Redesigning a minibinder against acyl-coenzyme A thioesterase 13

The binder covers a largely hydrophobic surface of acyl-coenzyme A thioesterase 13 from Diploscapter pachys, formed by neighboring helices and the loops around them. The binder has 64 residues in two helices, and the first supplies most of the contacts. All structures and binding effects described here are computed, not measured.

Target sequence: MPFESYITDLIFFNPPNFQHSLNLATFDFERMPNSKHLALVHKFIQTCKNSNNFMRVMGSATPIEVDEDRVKVEFVVDELMTNPHSTLHGGCTATLIDIATTAACLIKRGQPGVSVDLHVSYLAAAQKGETVVLDSVVTKMGKSLAFTKVVFSLRKVKA

Starting binder: MSEDEKELEKLIDQMEDALLDMRYNILMYIFFGGGPNVEEEFEKKLKEYKELKKKYDELVKKVQ

Co-folded model of the target and the binder:
Amino acid sequence: MPFESYITDLIFFNPPNFQHSLNLATFDFERMPNSKHLALVHKFIQTCKNSNNFMRVMGSATPIEVDEDRVKVEFVVDELMTNPHSTLHGGCTATLIDIATTAACLIKRGQPGVSVDLHVSYLAAAQKGETVVLDSVVTKMGKSLAFTKVVFSLRKVKA
Amino acid sequence: MSEDEKELEKLIDQMEDALLDMRYNILMYIFFGGGPNVEEEFEKKLKEYKELKKKYDELVKKVQ
């Protein structure tokens, strides 16, 4: 069975500290191909890769599937991402979730949003060297809030 | 395909690229912090998008 964690992330749109609002969603929902959404995620991952802060943990990820409801990436757990037991650090997990869900909501709605409630149940550990699939899906898009679900799975390379 | 239809496709692609750039700047703001350059780049792209949208809307009227 693949490793999975039940995760929800609640995204609030148009936070008070964001001074600009965009009404661009109507055009891009109907016309932007998935390849453009994929390109956005690729570009942001590259920015994370080149950063000098904790955001670098996203930098080794590869986007697998990006559409209007989903940001699905994979990555190999490397030493930077681990706790002293050589498993994926819980804080790193939360950071990767925050990035993926925020990107998924931005793709779907076209407006800025930030996480306001993140609930993570750590049911199994991913080991250093394992390939993890992070699959983030927007499950409900309300007027002021979005709800997302994230599944972490282990990709078995071989027995 | 007519010249007007080819121009519509070009405008759509340009509008999509401007939207992509604006979304990238939003992610930069959220995860790497705001600042004059991020906000200025966003406003620049928003102006570009609005100009493209105006051209697009005018051409759609002409074709229809």

Each mutant is built on and compared with the reference, the best design up to that point. Replacements are always in the binder, and target residues are marked as such.

What does I26F/E39T do? I26, in the first helix, lies against target L106 and P112, while E39, in the second, grazes target H20. Predicted binding is essentially unchanged, and the starting design remains the reference. The phenylalanine keeps the isoleucine's partners and reaches target F18 and L22, and T39 brushes target F18. Position 26 seems to have room for a ring, with no evident benefit.

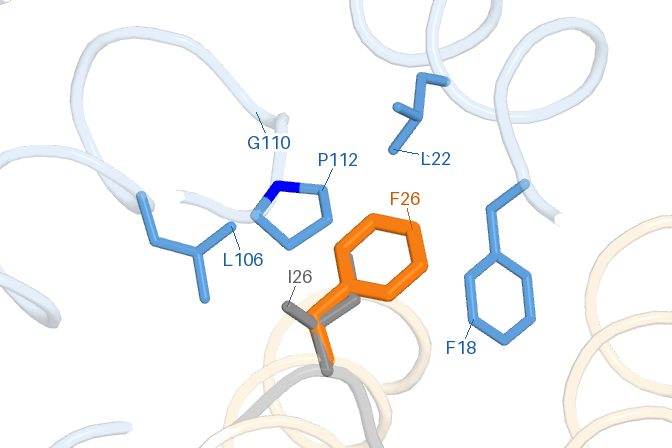
I26F, with the old side chain in gray, the new one in orange, and target residues, including F18, L22, L106 and P112, in blue. Dashes in these pictures mark polar contacts in a single prediction; only those that persist from model to model count as bonds in the text.

How does L20Y/F32Y fare? L20 rests on target K36 and L40, and F32 sits among target F44, T47, C48, S51 and M55. The pair is predicted to impair binding and is dropped. The pose shifts, Y20 leaves target K36, and Y32 hydrogen-bonds to target S51 but loses C48. Either ring at 20 or hydroxyl at 32 may be awkward to accommodate.

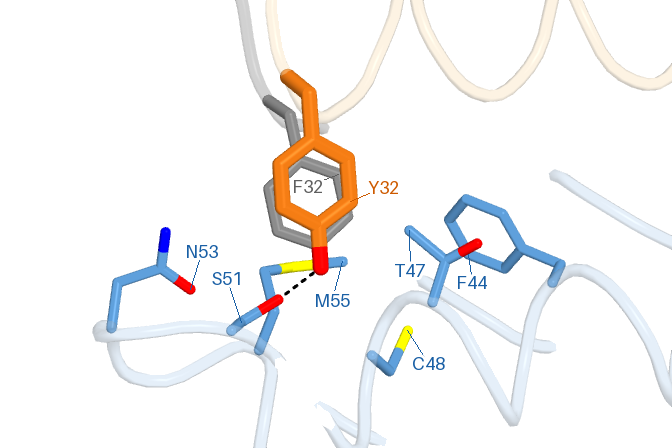
F32Y among target F44, T47, C48, S51 and M55.

What comes of Y29M/E43N? Y29 touches target F18 and hydrogen-bonds to the backbone of target N17, whereas E43 has no lasting target contact. Predicted binding is improved, and this mutant becomes the reference. M29 stays on target F18 without the hydrogen bond, and N43 remains off the interface. A flexible, nonpolar side chain may suit this loop, though the contacts do not explain the gain.

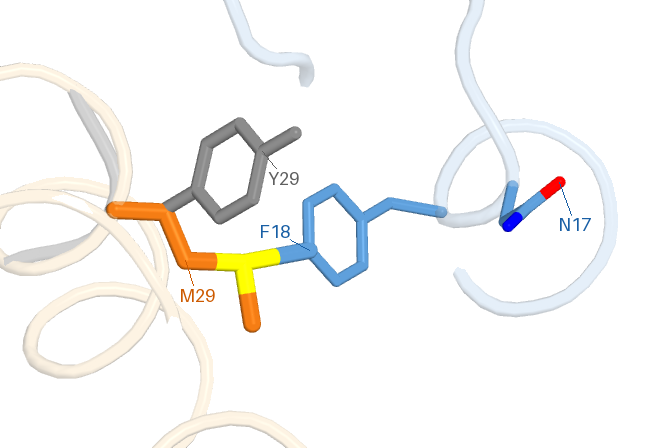
Y29M beside target N17 and F18.

What happens with L20I/Y49F? In the reference, L20 contacts target M32 and L40, and Y49, in the second helix, just reaches target T26. The mutant is predicted to improve binding, so both replacements are carried forward. I20 adds target K36 to the leucine's partners, and F49 settles against target L24. Closer nonpolar packing at either site could be responsible.

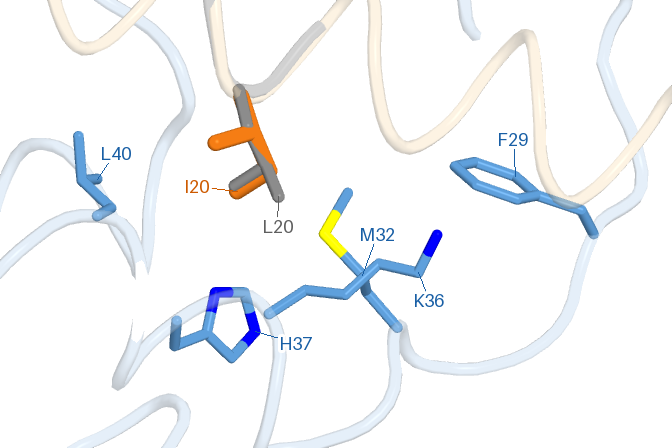
L20I with target M32, K36 and L40.

What is the effect of Y24E/K53Q? Y24 lies across target K43, F44 and T47, hydrogen-bonding to the threonine, and K53 skims target F27. Predicted binding is sharply reduced, and the reference stands. E24 forms a salt bridge with target K43 but leaves F44 and T47, while Q53 hydrogen-bonds to target T26. The new polar contacts apparently cannot replace the ring's packing.

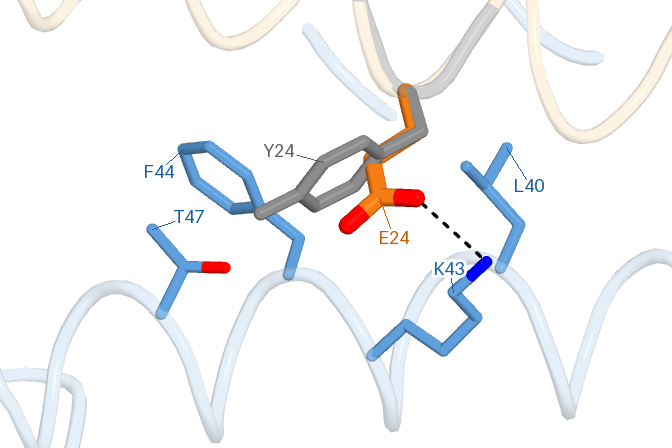
Y24E facing target K43, F44 and T47.

How does the interface respond to L27I/D57E? L27 nestles among target L40, F44, A103 and L106, while D57 has no regular partner on the target. The replacements are predicted to impair binding severely and are discarded. I27 trades target A103 for I107, neighboring contacts rearrange, and E57 stays clear of the target. Isoleucine branches nearer the backbone than leucine, a shape that probably fits this pocket poorly.

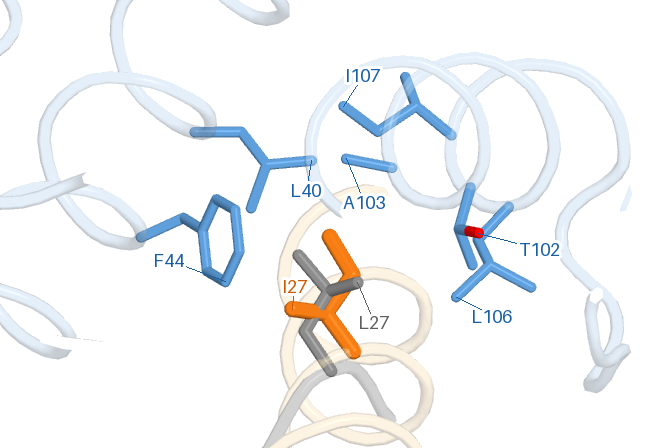
L27I amid target L40, F44, A103, L106 and I107.

What about E16D/F32Y? E16 contacts target M32 and forms a salt bridge with target K36, and F32 occupies its site between target F44, C48 and M55. Predicted binding is reduced, so neither is kept. The shorter D16 still touches target K36 but loses the salt bridge and target M32. Y32 again gives up target C48 and bonds to S51. Both mutants with this tyrosine fall behind, which casts suspicion on it without isolating it.

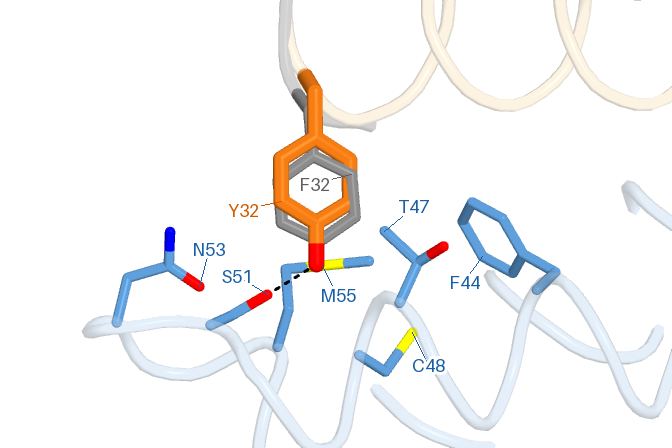
F32Y near target F44, C48, S51 and M55.

Where does E16S/Y24H lead? E16 pairs with target K36 and touches target M32, and Y24 covers target K43, F44 and T47. Here predicted binding is greatly reduced, and the reference stays. S16 touches the same residues without a salt bridge. H24 retains target K43, F44 and the hydrogen bond to T47, but packs less against that threonine. The smaller, more polar ring may be a poor substitute, and the lost charge pair may contribute.

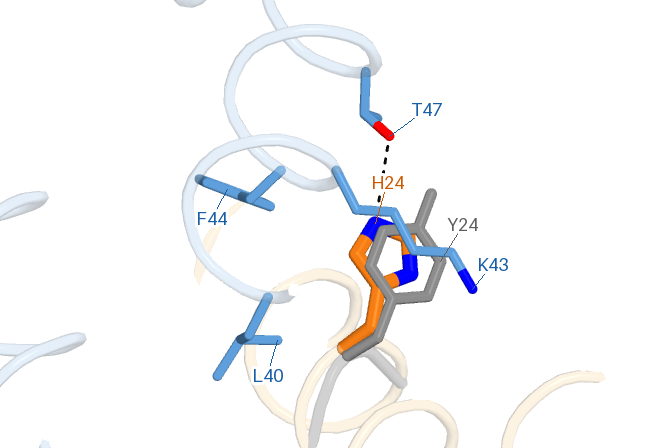
Y24H against target K43, F44 and T47.

What does R23N/I26R change? R23 runs along target L40 and L106, and I26 meets target L106 and P112. The mutant leaves predicted binding about the same and is not adopted. Both new side chains keep those partners, and R26 adds a hydrogen bond to the backbone of target G110. These positions seem to tolerate polar groups, perhaps because they are partly exposed to water.

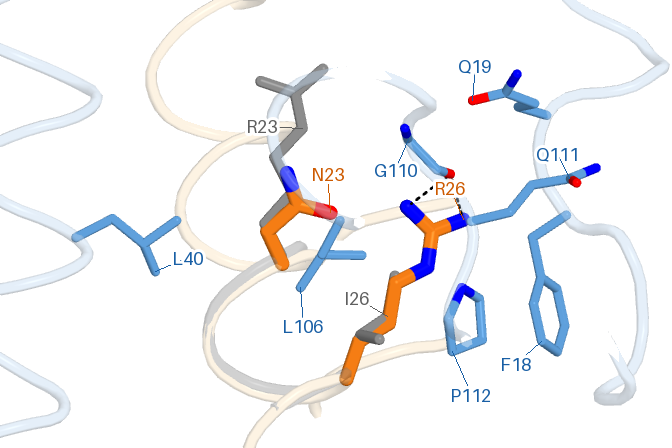
R23N/I26R with target L40, L106, G110 and P112.

What follows from F42V/F49A in the second helix? F42 has no consistent target contact in the reference, while F49 leans on target L24. Together they are predicted to impair binding, and both phenylalanines are retained. V42 grazes target L22, and A49 touches target F27 instead of L24. Removing the rings may weaken packing against the target or between the binder's own helices.

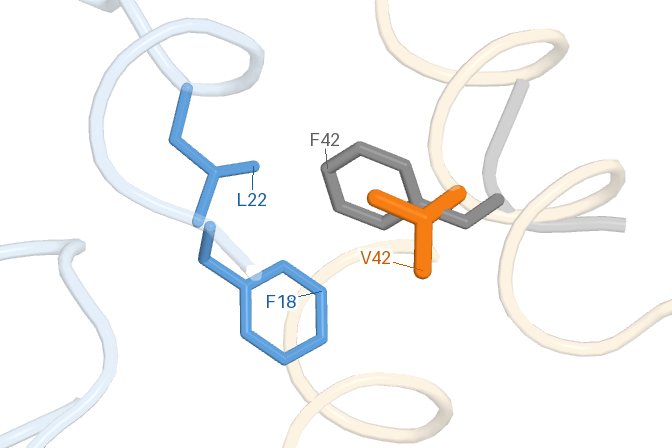
F42V near target F18 and L22.

How does D13W/K53L compare? D13 holds target K36 through a salt bridge and a hydrogen bond involving backbone, and K53 lightly touches target F27. Predicted binding is reduced, leaving the reference in place. W13 only brushes target K36, and L53 makes glancing contact with target T26 and F27. The likeliest cost is the lost charge pair, for which the added hydrophobic bulk offers little in return.

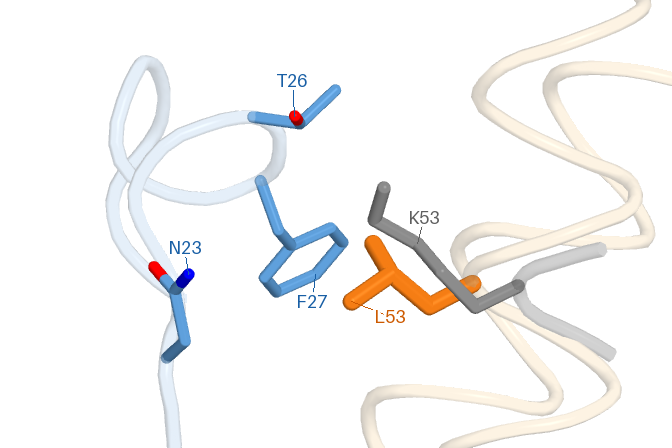
K53L beside target T26 and F27.

What results from M15D/R23F? M15 rests on target F27, and R23 on target L40 and L106. This combination is predicted to impair binding strongly and is set aside. D15 lands near the like-charged target E30, while F23 also reaches target F29, M32, I107 and G110. The pose shifts, and binder D13 loses its salt bridge to target K36. Charge repulsion, crowding by the ring, or both could be the cause.

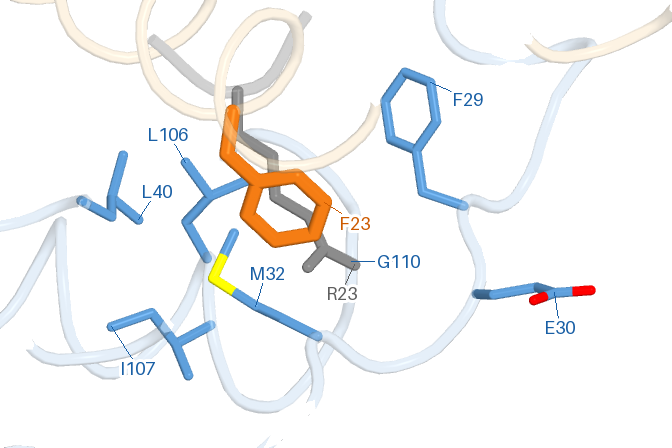
R23F surrounded by target F29, M32, L40, L106, I107 and G110.

How does R23H/F42Y behave? R23 contacts target L40 and L106, while F42 has no stable hold on the target. Predicted binding is effectively unchanged, as is the reference. H23 keeps the arginine's partners, and Y42 just meets target S21. As the asparagine also suggests, position 23 does not appear to need arginine.

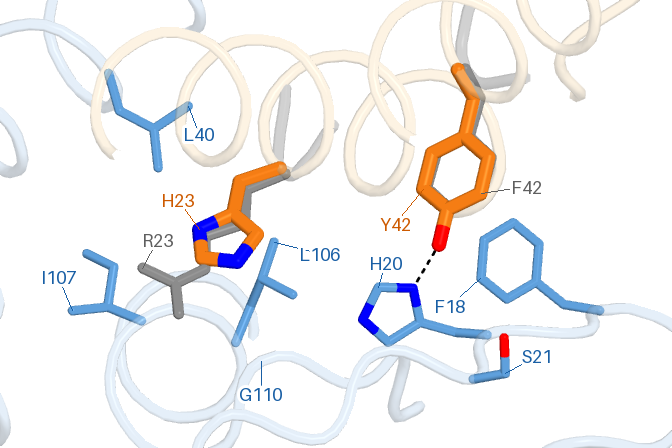
R23H/F42Y with target S21, L40 and L106.

What does Y24E/K53L bring? Y24 spans target K43, F44 and T47, and K53 sits at the margin by target F27. Predicted binding is reduced by a wide margin, and the mutant is dropped. E24 touches target K43 and hydrogen-bonds to T47 but again loses F44, while L53 has no lasting contact. With large losses beside either replacement at 53, the glutamate is the probable cause, even when the hydrogen bond survives.

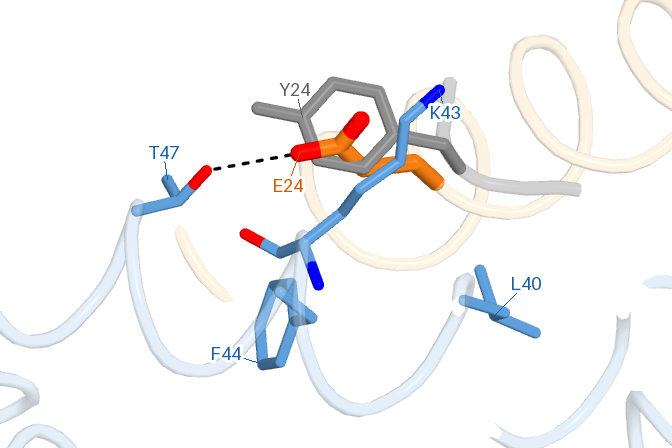
Y24E next to target K43, F44 and T47.

What happens when F31M/F32L is introduced? F31 lies among target F44, M55, D98, I99 and T102, and F32 among target F44, T47, C48, S51 and M55. The pair is predicted to impair binding heavily and is not kept. M31 reaches the same residues as before, while L32 loses target C48 and S51. Removing both rings probably leaves this hydrophobic patch poorly filled, although their shares cannot be separated.

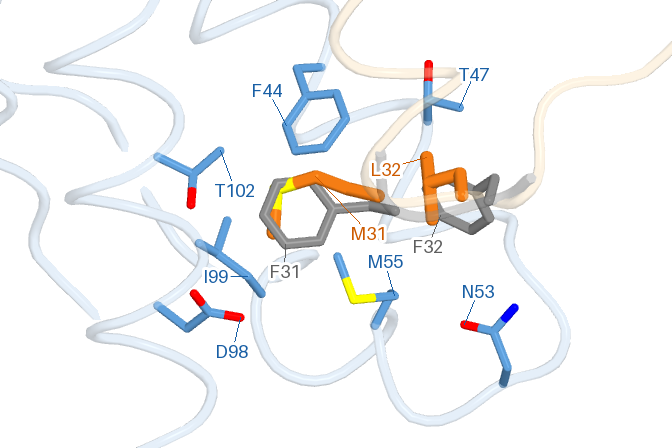
F31M/F32L with target F44, T47, M55, D98, I99 and T102.

How does R23L/F32V turn out? R23 lies on target L40 and L106, and F32 extends from target F44 to S51 and M55. Predicted binding is reduced, so the reference holds. L23 adds target F29, but V32 keeps only target F44. Valine is probably too short to reach across this site.

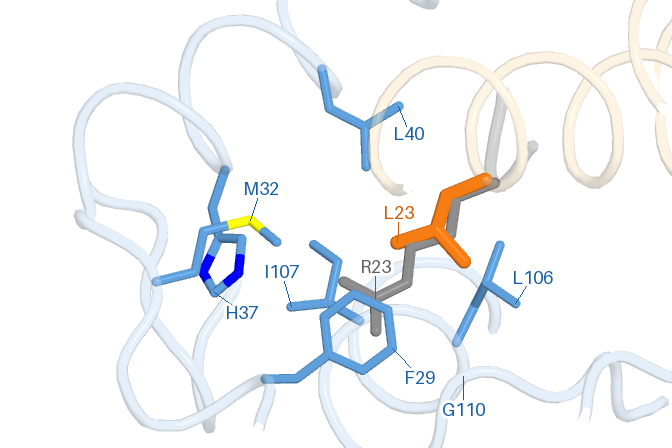
R23L among target F29, L40 and L106.

What is the result of E16W/R23K? E16 touches target M32 and pairs with target K36, and R23 contacts target L40 and L106. The mutant is predicted to improve binding and becomes the reference. W16 gives up the salt bridge but spreads over the target loop from F29 to P33, still touching target K36 and hydrogen-bonding to the backbone of target E30. K23 adds target L24 and a hydrogen bond to the backbone of target I107. The broad tryptophan contact plausibly outweighs the lost charge pair, though the lysine may also help.

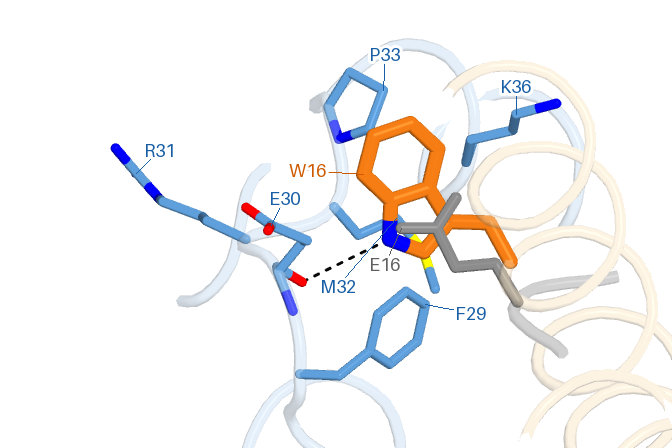
E16W along target F29, E30, R31, M32, P33 and K36.

What does L19K/L27R do to the complex? L19 sits on target F27 and M32, and L27 in the pocket of target L40, F44, A103 and L106. Predicted binding is drastically reduced, and both leucines stay. The mutant has no reliably modelled position on the target, so its contacts are unknown. Burying positive charges in these hydrophobic sites would probably be costly.

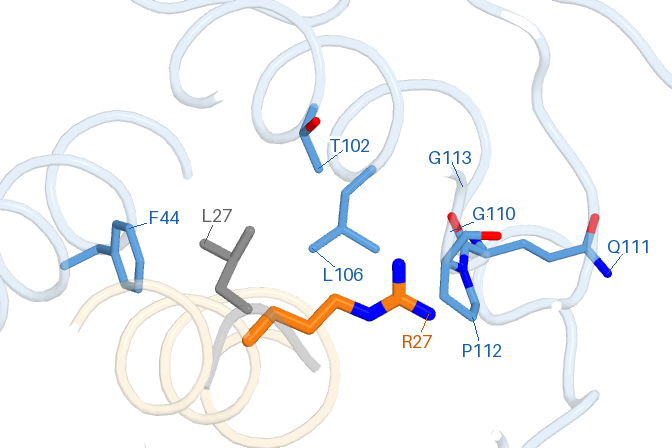
L27R, laid onto the reference's pose, near target F44, T102, L106 and P112.

And Y24F/F32M? Y24 covers target K43, F44 and T47 with a hydrogen bond to the last, and F32 meets target F44, T47, C48, S51 and M55. Predicted binding is about unchanged, and the reference is retained. F24 keeps the packing without the hydrogen bond, suggesting that the ring matters more than its hydroxyl. M32 of the binder touches only target F44 and M55, so lost contact with target C48 or S51 cannot alone explain the other results at this position.

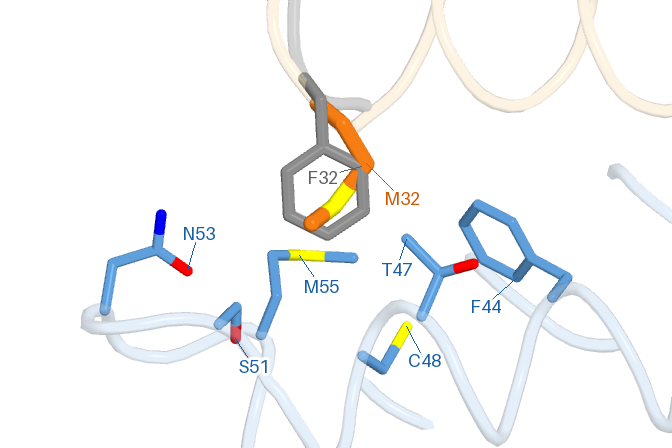
F32M with target F44, M55 and their neighbors.

The best design overall carries E16W/L20I/R23K/Y29M/E43N/Y49F. Its predicted binding is greatly improved over the start, and its interface is modelled with confidence.

Final binder: MSEDEKELEKLIDQMWDALIDMKYNILMMIFFGGGPNVEEEFNKKLKEFKELKKKYDELVKKVQ

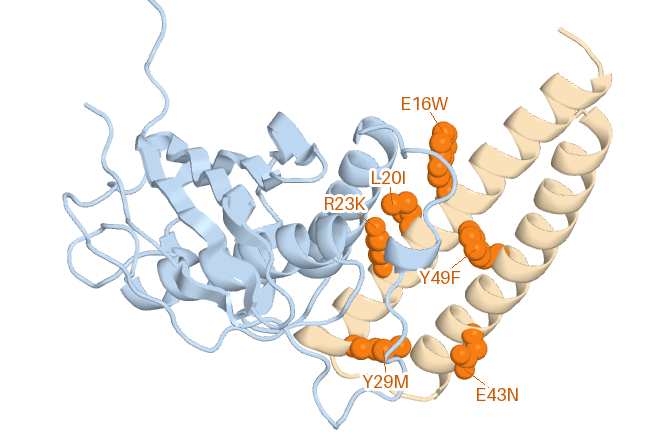
The final complex, with the target in pale blue, the binder in pale orange, and side chains that differ from the start as orange spheres.

The predictions favor a hydrophobic core on the binder's first helix, gathered around target F44. It has tyrosine or phenylalanine at 24, leucine at 27 reaching target A103, phenylalanine at 31, and phenylalanine or possibly methionine at 32 reaching target M55. Around it, they favor leucine at 19, isoleucine at 20, tryptophan at 16 on the target's F29 to P33 loop, and aspartate at 13 opposite target K36. The favored design also has lysine at 23, methionine at 29 and phenylalanine at 49, though positions 23 and 26 accept varied side chains.

The predictions disfavor glutamate or histidine at 24, isoleucine at 27, tyrosine, leucine or valine at 32, charges at 15, 19 or 27, and shrinking the rings at 42 and 49. Because replacements come in pairs, each preference is an inference, but preserving well-fitted nonpolar packing generally counts for more than adding a hydrogen bond or salt bridge.